A binder for this site has to satisfy a chemically mixed surface, where greasy and aromatic side chains lie beside charged groups and exposed backbone. It must cover the nonpolar patches while offering hydrogen bonds to the polar groups it takes away from water. The target is a peptidyl-prolyl cis-trans isomerase from Cytophagales, and the binder is a nanobody. All structures here are models, and every effect on binding is a computed estimate that no experiment has checked.

Target sequence: MSSTCSPEKDQVVTLTTKFGNMKLILFDDTPLHKENFIKLVENGTYDGTIFHRVIKGFMIQGGDPFTKDPSKDPREYGTGGPGYTIPAEIKDNHPHRKGAVAAARLGDGMNPKRESSGSQFYIVEKDNGANHLDGQYTVFGQIIDGFDVIDSVAAQKTQYPDRPVEKIVVNFKVEQISKEKITEEYGYNYPEVKEEEKK

Starting nanobody: QVQLQESGGGLVQAGGSLRLSCAASGRTLRYYFMGWFRQAPGTEREFVAAINGISGTTYYADSVKGRFTISIDKAKNTVYLQMNSLKPEDTAVYYCAARSLLDLPDSYLYWGQGTQVTVSS

Predicted structure:
Amino acid sequence: MSSTCSPEKDQVVTLTTKFGNMKLILFDDTPLHKENFIKLVENGTYDGTIFHRVIKGFMIQGGDPFTKDPSKDPREYGTGGPGYTIPAEIKDNHPHRKGAVAAARLGDGMNPKRESSGSQFYIVEKDNGANHLDGQYTVFGQIIDGFDVIDSVAAQKTQYPDRPVEKIVVNFKVEQISKEKITEEYGYNYPEVKEEEKK
Amino acid sequence: QVQLQESGGGLVQAGGSLRLSCAASGRTLRYYFMGWFRQAPGTEREFVAAINGISGTTYYADSVKGRFTISIDKAKNTVYLQMNSLKPEDTAVYYCAARSLLDLPDSYLYWGQGTQVTVSS
Repeated sequence: MSSTCSPEKDQVVTLTTKFGNMKLILFDDTPLHKENFIKLVENGTYDGTIFHRVIKGFMIQGGDPFTKDPSKDPREYGTGGPGYTIPAEIKDNHPHRKGAVAAARLGDGMNPKRESSGSQFYIVEKDNGANHLDGQYTVFGQIIDGFDVIDSVAAQKTQYPDRPVEKIVVNFKVEQISKEKITEEYGYNYPEVKEEEKK
Repeated sequence: QVQLQESGGGLVQAGGSLRLSCAASGRTLRYYFMGWFRQAPGTEREFVAAINGISGTTYYADSVKGRFTISIDKAKNTVYLQMNSLKPEDTAVYYCAARSLLDLPDSYLYWGQGTQVTVSS
């Protein structure tokens, strides 16, 4: 038996808005998206970005570095990124339920490999989920706390094209927390690790 | 993918009303941001009104607020522009446009061929 009694840890990302905090975890079976999201939190790329597109009954979208760039016209919001894409990590076990964290992307005509934006993400707000997106977009995380904040952001008054009239600035922080504590505090259940996965 | 057909244009006196229709085929409008744009001779195409097919949220240019109403009939896959209290300045070709709500903007819009609205003083 190779395991020890040491607690296993995971990264919990806190998103802070004027409506309160959201907390999310990122899935180990989408490692490219997980590693990239954490990198952009830690290097400051995400801090000070806004939720630039919100659609009540659907999702809230952010993570565009253009949204904090003073040289960019607000009409350019939603077109930015870090200059790269991420290969798709579309998994059958990650449906677009409420609070799902998924990567935005260009449509199939311009993007037949369904590669993700290197930075833009959305959080599903629809109570019954956005299952029409399943199998088409990478879902790489899940909100585990602050579900009411998703609804508050989605309910804000918008201007064309679904941009909040008053900016919703988001700041990001990552912490290492034991999986046991995450389950106890937030009710998230980690899948069991299969014994046949060896290094 | 989406094909758009406008109708309902014509000649009307100032103060009058018209209702434009935009019938869509190929895709349901449910997952589209639908809009109306207009272009008068010698000018650039300008935004008039838009509606989000998922949320039903509507948007209007300041010049038409209170006079124009955009709506969607999902069963008929048709978007409408009710234009009231028309002014000579509203004279233009009106174009219906659609953009997918599911993807990042990639600068493409689906356009209809336009319908002429002429408001006489």

Residues are numbered sequentially along each chain, not by an antibody scheme. Of the nanobody's three binding loops, CDR3 initially runs past the target's Arg53, Arg105 and Tyr137, while CDR1, CDR2 and the framework gather around the target's Tyr160. Each round alters the template, meaning the best design so far.

Round 1 changes isoleucine 54 to valine in CDR2, and the calculation strongly disfavors it. Isoleucine rests against the target's Ile55 and Phe58. Valine, one carbon shorter, reaches only Ile55, and the binder's Phe33 also loses touch with the target's Asp162. This nonpolar patch seems to need the longer reach.

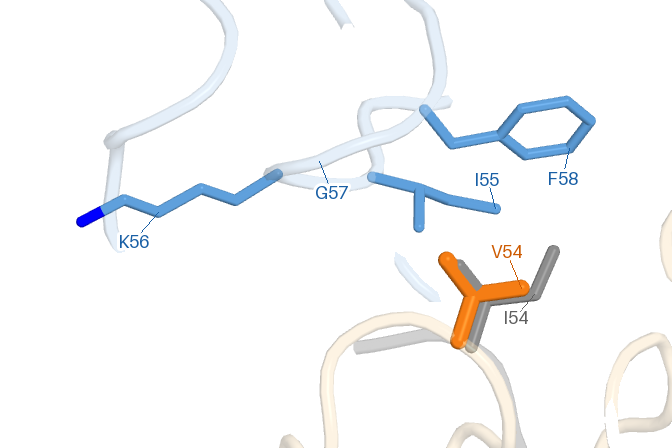
Isoleucine 54 to valine near the target's Ile55 and Phe58, with the old side chain gray, the new one orange and target residues blue. Dashes in these pictures mark polar contacts in a single prediction; only those that persist from model to model count as bonds in the text.

Round 2 changes alanine 50 to tryptophan, also in CDR2, and comes out behind in the prediction. Both side chains touch the target's Tyr160, and the binder's Arg99 gains a hydrogen bond to it. However, framework Phe47 loses that ring, and the binder's Tyr59 stops packing against the target's Asp162. The bulky indole probably displaces its neighbors.

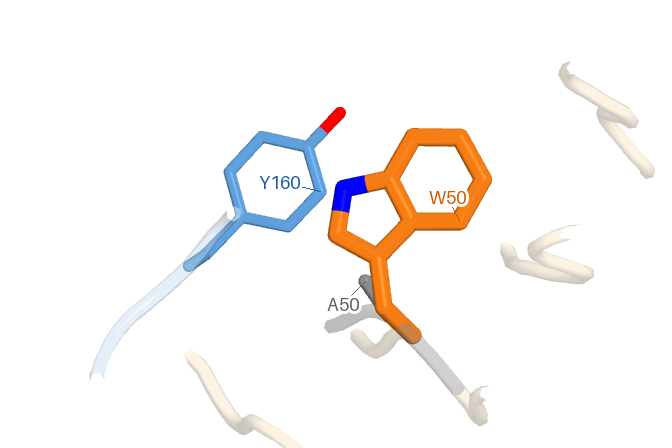
Alanine 50 to tryptophan beside the target's Tyr160.

In round 3, leucine 101 to tyrosine in CDR3 is predicted to destabilize the complex greatly. Leucine's backbone hydrogen-bonds to the target's Arg53, whereas the variant has no reliable docked arrangement. Tyrosine offers the same backbone, so its larger, more polar side chain is the likely difficulty.

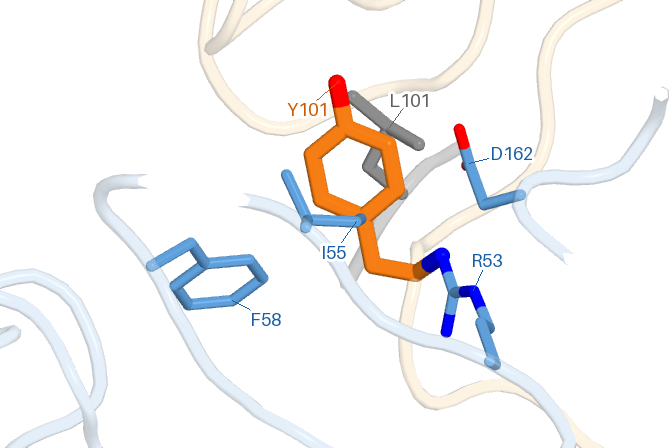
Leucine 101 to tyrosine near the target's Arg53, Ile55, Phe58 and Asp162.

Round 4 combines isoleucine 54 to valine with tyrosine 59 to phenylalanine in CDR2, and falls far behind in the prediction. No dependable pose emerges. Phenylalanine lacks the hydroxyl of Tyr59, which hydrogen-bonds to the target's Thr158 and Asp162. Yet the valine was already costly alone, so we cannot tell what that hydroxyl is worth.

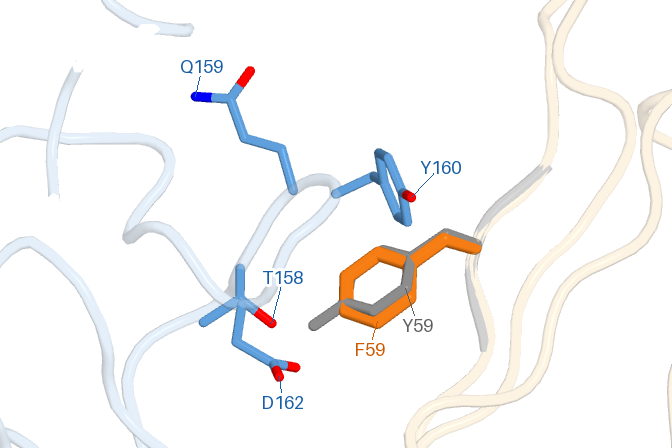
Tyrosine 59 to phenylalanine, laid onto the template's pose, with the target's Thr158, Gln159, Tyr160 and Asp162.

Round 5, alanine 50 to phenylalanine, is heavily disfavored by the calculation. Alanine's methyl group sits against the target's Tyr160, and with a ring in its place the model cannot position the binder convincingly. Crowding is again plausible, though the contacts do not explain why phenylalanine fares worse than the larger tryptophan.

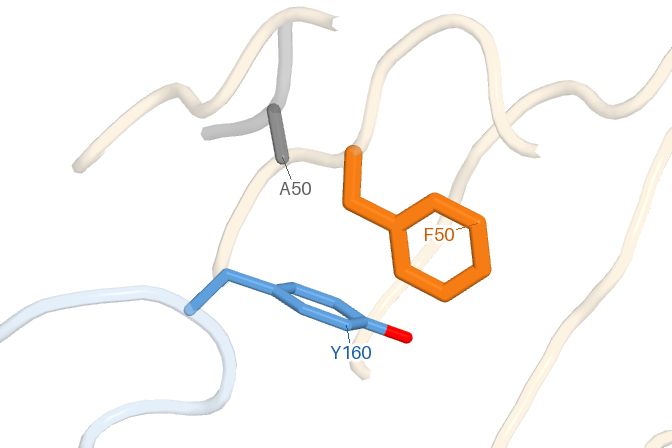
Alanine 50 to phenylalanine beside the target's Tyr160.

Round 6 changes serine 107 to threonine in CDR3 and leaves the prediction essentially level. Neither residue holds a steady contact with the target. The binder's Arg99 comes close to the target's Arg53, pairing like charges, but without an evident net cost. The template keeps serine.

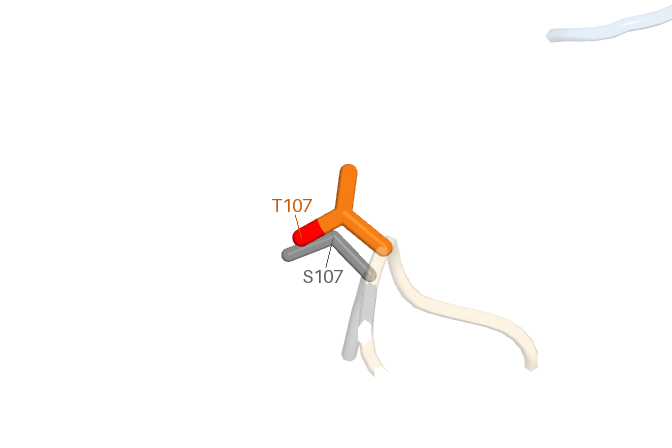
Serine 107 to threonine, with no target residue near enough to draw.

Round 7 pairs tyrosine 31 to threonine in CDR1 with serine 55 to glycine in CDR2, and is predicted to be strongly destabilizing. In the template, Tyr31 lies against the target's His132, while Ser55 only grazes the target's Ile55 and Lys56. The variant's placement is uncertain. Losing the ring or loosening CDR2 could be responsible.

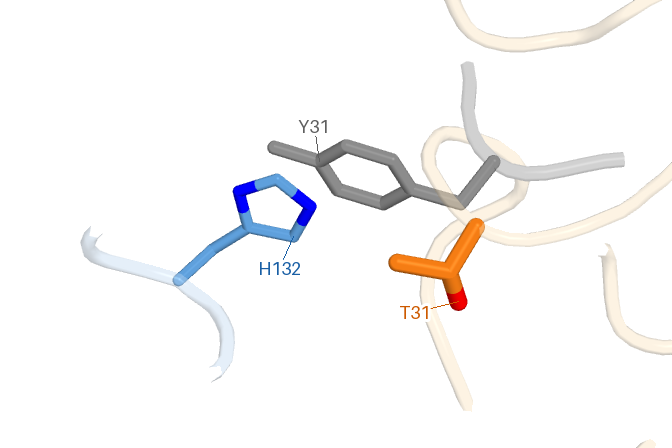
Tyrosine 31 to threonine beside the target's His132.

Round 8 makes two changes, phenylalanine 33 to isoleucine in CDR1 and leucine 104 to methionine in CDR3, and comes out ahead in the prediction. Isoleucine keeps the target's Tyr160 and Pro161 but no longer touches Asp162, perhaps sparing that carboxylate a greasy neighbor. Methionine preserves the backbone hydrogen bond with the target's Arg105 and the packing against Ala104, Arg105 and Gln120, while exchanging Leu106 for Ser117. Its flexible, unbranched chain may fit this region more easily. Neither change is tested alone, and both enter the template.

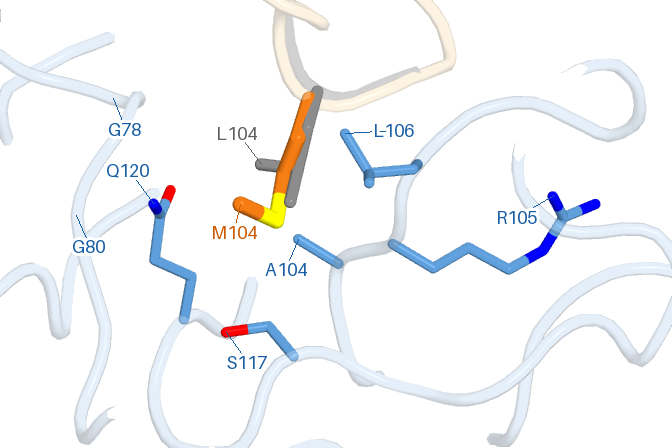
Leucine 104 to methionine among the target's Ala104, Arg105, Leu106, Ser117 and Gln120.

Round 9 changes proline 105 to glycine and aspartate 106 to glutamine in CDR3, and the calculation shows no clear preference. Proline's contact with the target's Gly78 disappears, while glutamine reaches the target's Thr79. Elsewhere, the binder's Leu102 picks up His132, but its Ile33 loses Pro161 and its Asp103 loses a hydrogen bond to Tyr137. Gains and losses may cancel, and the template stays.

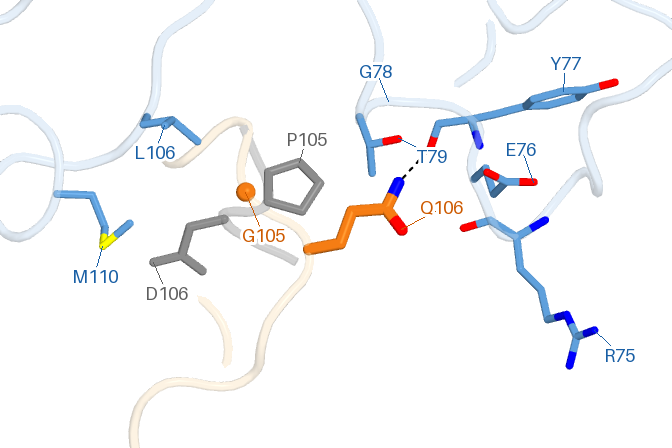
Proline 105 to glycine and aspartate 106 to glutamine near the target's Gly78, Thr79, Leu106 and Met110.

In round 10, alanine 50 to valine with tyrosine 59 to methionine lands far behind in the prediction, with no trustworthy pose. Both original residues touch the target's Tyr160. Valine adds bulk there, while methionine gives up the ring and hydroxyl with which Tyr59 engages the target's Thr158 and Asp162. Either could hurt.

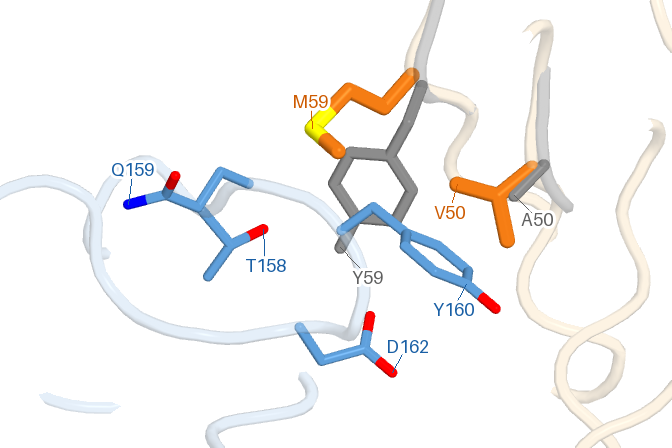
Alanine 50 to valine and tyrosine 59 to methionine, laid onto the template's pose, with the target's Thr158, Gln159, Tyr160 and Asp162.

Round 11 changes leucine 102 to serine in CDR3, which the calculation disfavors by a wide margin. Leucine meets the target's Leu133, and its backbone hydrogen-bonds to the target's Tyr137. The serine variant finds no settled position, suggesting that a small polar group cannot supply the nonpolar surface needed here.

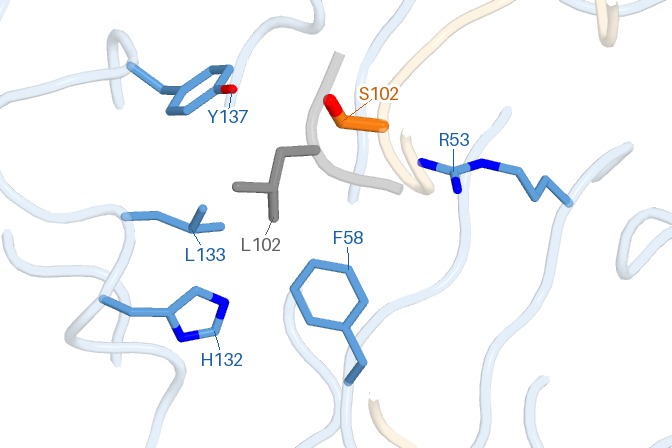
Leucine 102 to serine, laid onto the template's pose, near the target's Phe58, Leu133 and Tyr137.

Round 12 joins serine 55 to tyrosine with proline 105 to glycine, and is predicted to destabilize the complex severely. The model yields no credible docking. Glycine 105, which forfeits proline's contact with the target's Gly78, was tolerated in round 9, though with a different partner. Suspicion therefore leans toward the tyrosine, a large ring where serine just brushed the target's Ile55 and Lys56.

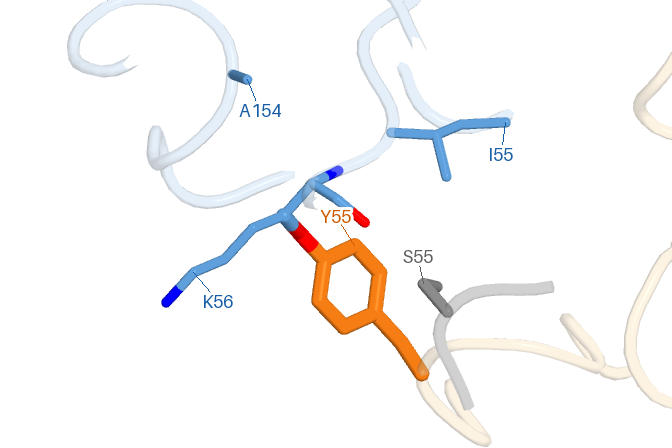
Serine 55 to tyrosine near the target's Ile55, Lys56 and Ala154.

Round 13, leucine 102 to valine, is favored by the calculation. Where leucine packed against the target's Leu133, valine also reaches Phe58, Tyr122 and Tyr137. Its backbone hydrogen bond switches from Tyr137 to the target's Arg53, and the backbone of the binder's Ser100 now bonds to that arginine too. A compact branched side chain apparently lets the loop seat more snugly while supplying the nonpolar surface that serine lacked. Valine joins the template.

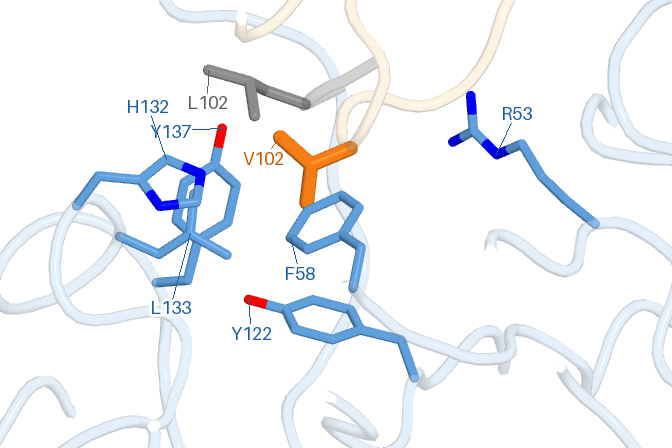
Leucine 102 to valine among the target's Arg53, Phe58, Tyr122, Leu133 and Tyr137.

Round 14 changes asparagine 52 to glutamate in CDR2 and serine 100 to lysine in CDR3, and trails far behind in the prediction. Asn52 hydrogen-bonds to the target's Asp162, and the Ser100 backbone to the target's Arg53. Each change brings a like charge toward its partner, so repulsion at either is plausible, but the variant gives no firm pose in which to check.

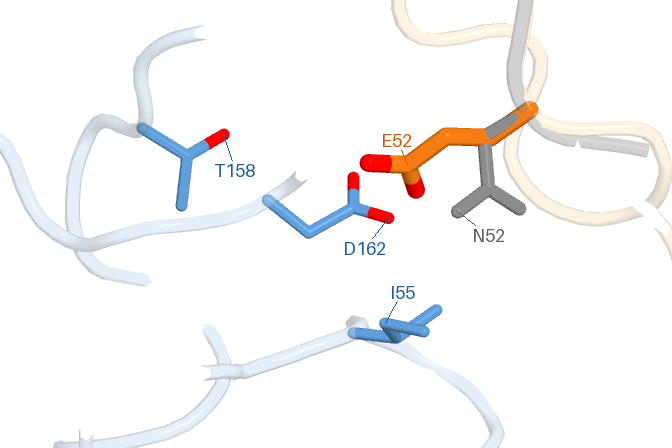
Asparagine 52 to glutamate, laid onto the template's pose, near the target's Ile55, Thr158 and Asp162.

In round 15, tyrosine 31 to arginine together with leucine 101 to phenylalanine is sharply disfavored by the calculation. The binder's position again becomes unclear. Tyr31 had covered the target's His132, and Leu101 by now packs against the target's Ile55 and Phe58. The result echoes round 3's ring at position 101, although the arginine may share the blame.

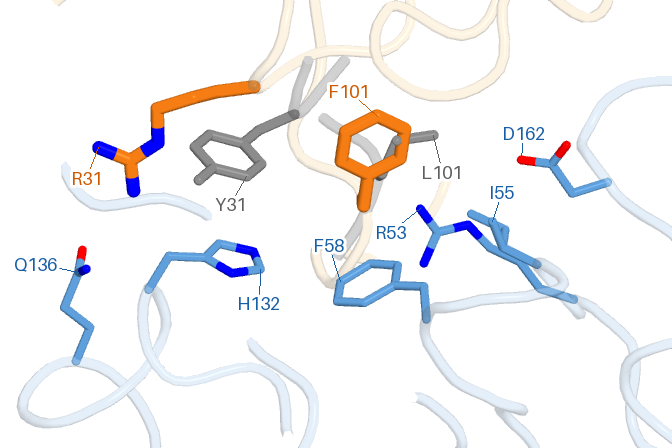
Tyrosine 31 to arginine and leucine 101 to phenylalanine near the target's Arg53, Ile55, Phe58 and His132.

Round 16 changes aspartate 103 to glutamine and methionine 104 to proline in CDR3, with a large predicted destabilization. No convincing complex forms in the model. Glutamine removes the charge from a residue that hydrogen-bonds to the target's Tyr137. Proline constrains the loop and lacks an amide hydrogen, which could disrupt backbone pairing with the target's Arg105. The two effects cannot be separated.

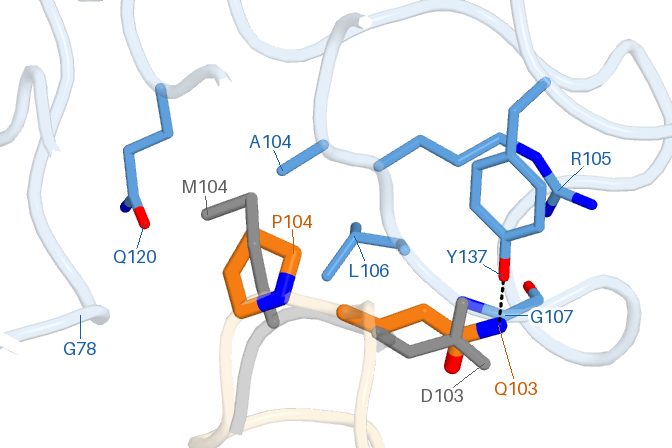
Aspartate 103 to glutamine and methionine 104 to proline near the target's Arg105, Leu106, Gln120 and Tyr137.

Round 17 changes aspartate 106 to asparagine and tyrosine 108 to glycine in CDR3, and is predicted to stabilize the complex. Asp106 had no steady contact, whereas asparagine settles against the target's Thr79. Glycine surrenders tyrosine's packing and backbone-directed hydrogen bonding around the target's Gly109 and Met110. Meanwhile, the binder's Met104 reaches Thr79, and its Ser107 hydrogen-bonds to the backbone of the target's Gly107. Shedding a charge, a ring or both may let the loop reseat, so a well-connected residue can still be dispensable. Both changes are carried forward.

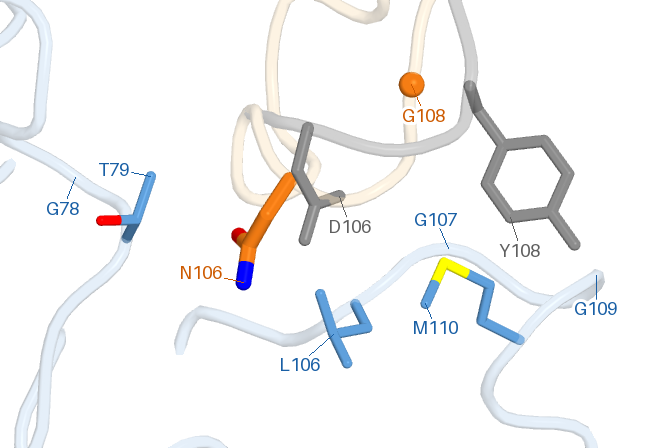
Aspartate 106 to asparagine and tyrosine 108 to glycine near the target's Thr79, Gly107, Gly109 and Met110.

Round 18 combines tyrosine 59 to tryptophan with leucine 101 to arginine, and comes out far behind in the prediction. Tryptophan still lies along the target's Gln159, Tyr160 and Asp162, but loses contact with Thr158 and the hydrogen bond to Asp162. Arginine keeps the backbone bond to the target's Arg53 and touches Ile55, yet misses Phe58. The binder's Met104 also leaves Thr79. Both polar and nonpolar fit seem to suffer, in unknown proportion.

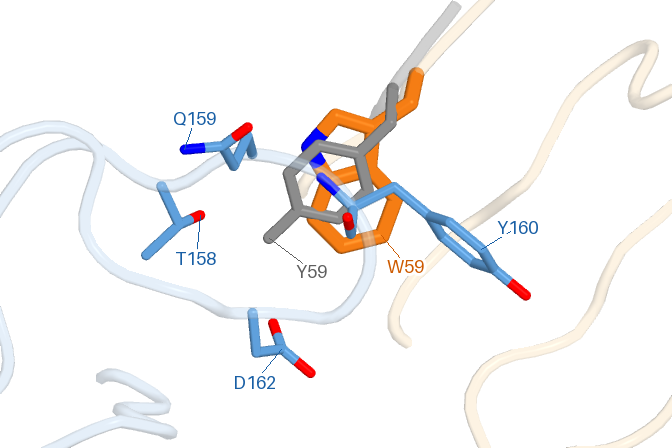
Tyrosine 59 to tryptophan beside the target's Thr158, Gln159, Tyr160 and Asp162.

The best design overall is the template from round 17, which carries Ile33, Val102, Met104, Asn106 and Gly108. It comes out far ahead of the starting nanobody in the prediction, with a confidently modeled interface.

Final nanobody: QVQLQESGGGLVQAGGSLRLSCAASGRTLRYYIMGWFRQAPGTEREFVAAINGISGTTYYADSVKGRFTISIDKAKNTVYLQMNSLKPEDTAVYYCAARSLVDMPNSGLYWGQGTQVTVSS

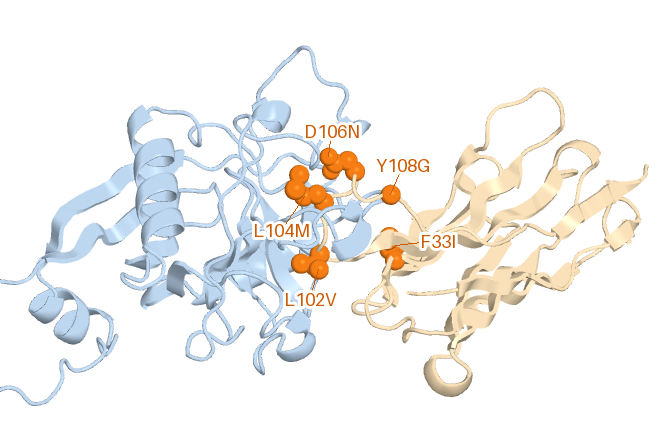
The whole final complex, with the target pale blue, the binder pale orange and side chains that differ from the start as orange spheres.

For this target, the predictions favor a CDR3 whose backbone, from position 100 to 103, hydrogen-bonds to the target's Arg53, and which pairs at position 104 with the backbone of the target's Arg105. Nonpolar side chains need the right shape: the binder's Ile54 and Leu101 cover the target's Phe58, and compact Val102 fits among the target's Phe58, Tyr122, Leu133 and Tyr137. Around the target's Tyr160, they favor small Ala50 amid the binder's Ile33, Phe37, Phe47 and Tyr59.

The favored designs also keep hydrogen bonds from the binder's Asn52 and Tyr59 to the target's Asp162, and from Asp103 to the target's Tyr137, along with Tyr31 against the target's His132, although none of these binder residues was changed alone. Ile33 with Met104, and Asn106 with Gly108, are supported only as pairs.

The clearest things to avoid, by these predictions, are aromatic rings at binder position 50, valine at 54, tyrosine at 101 and serine at 102. More tentatively, they argue against proline at 104 and against like charges facing the target's Arg53 or Asp162 from positions 100 and 52.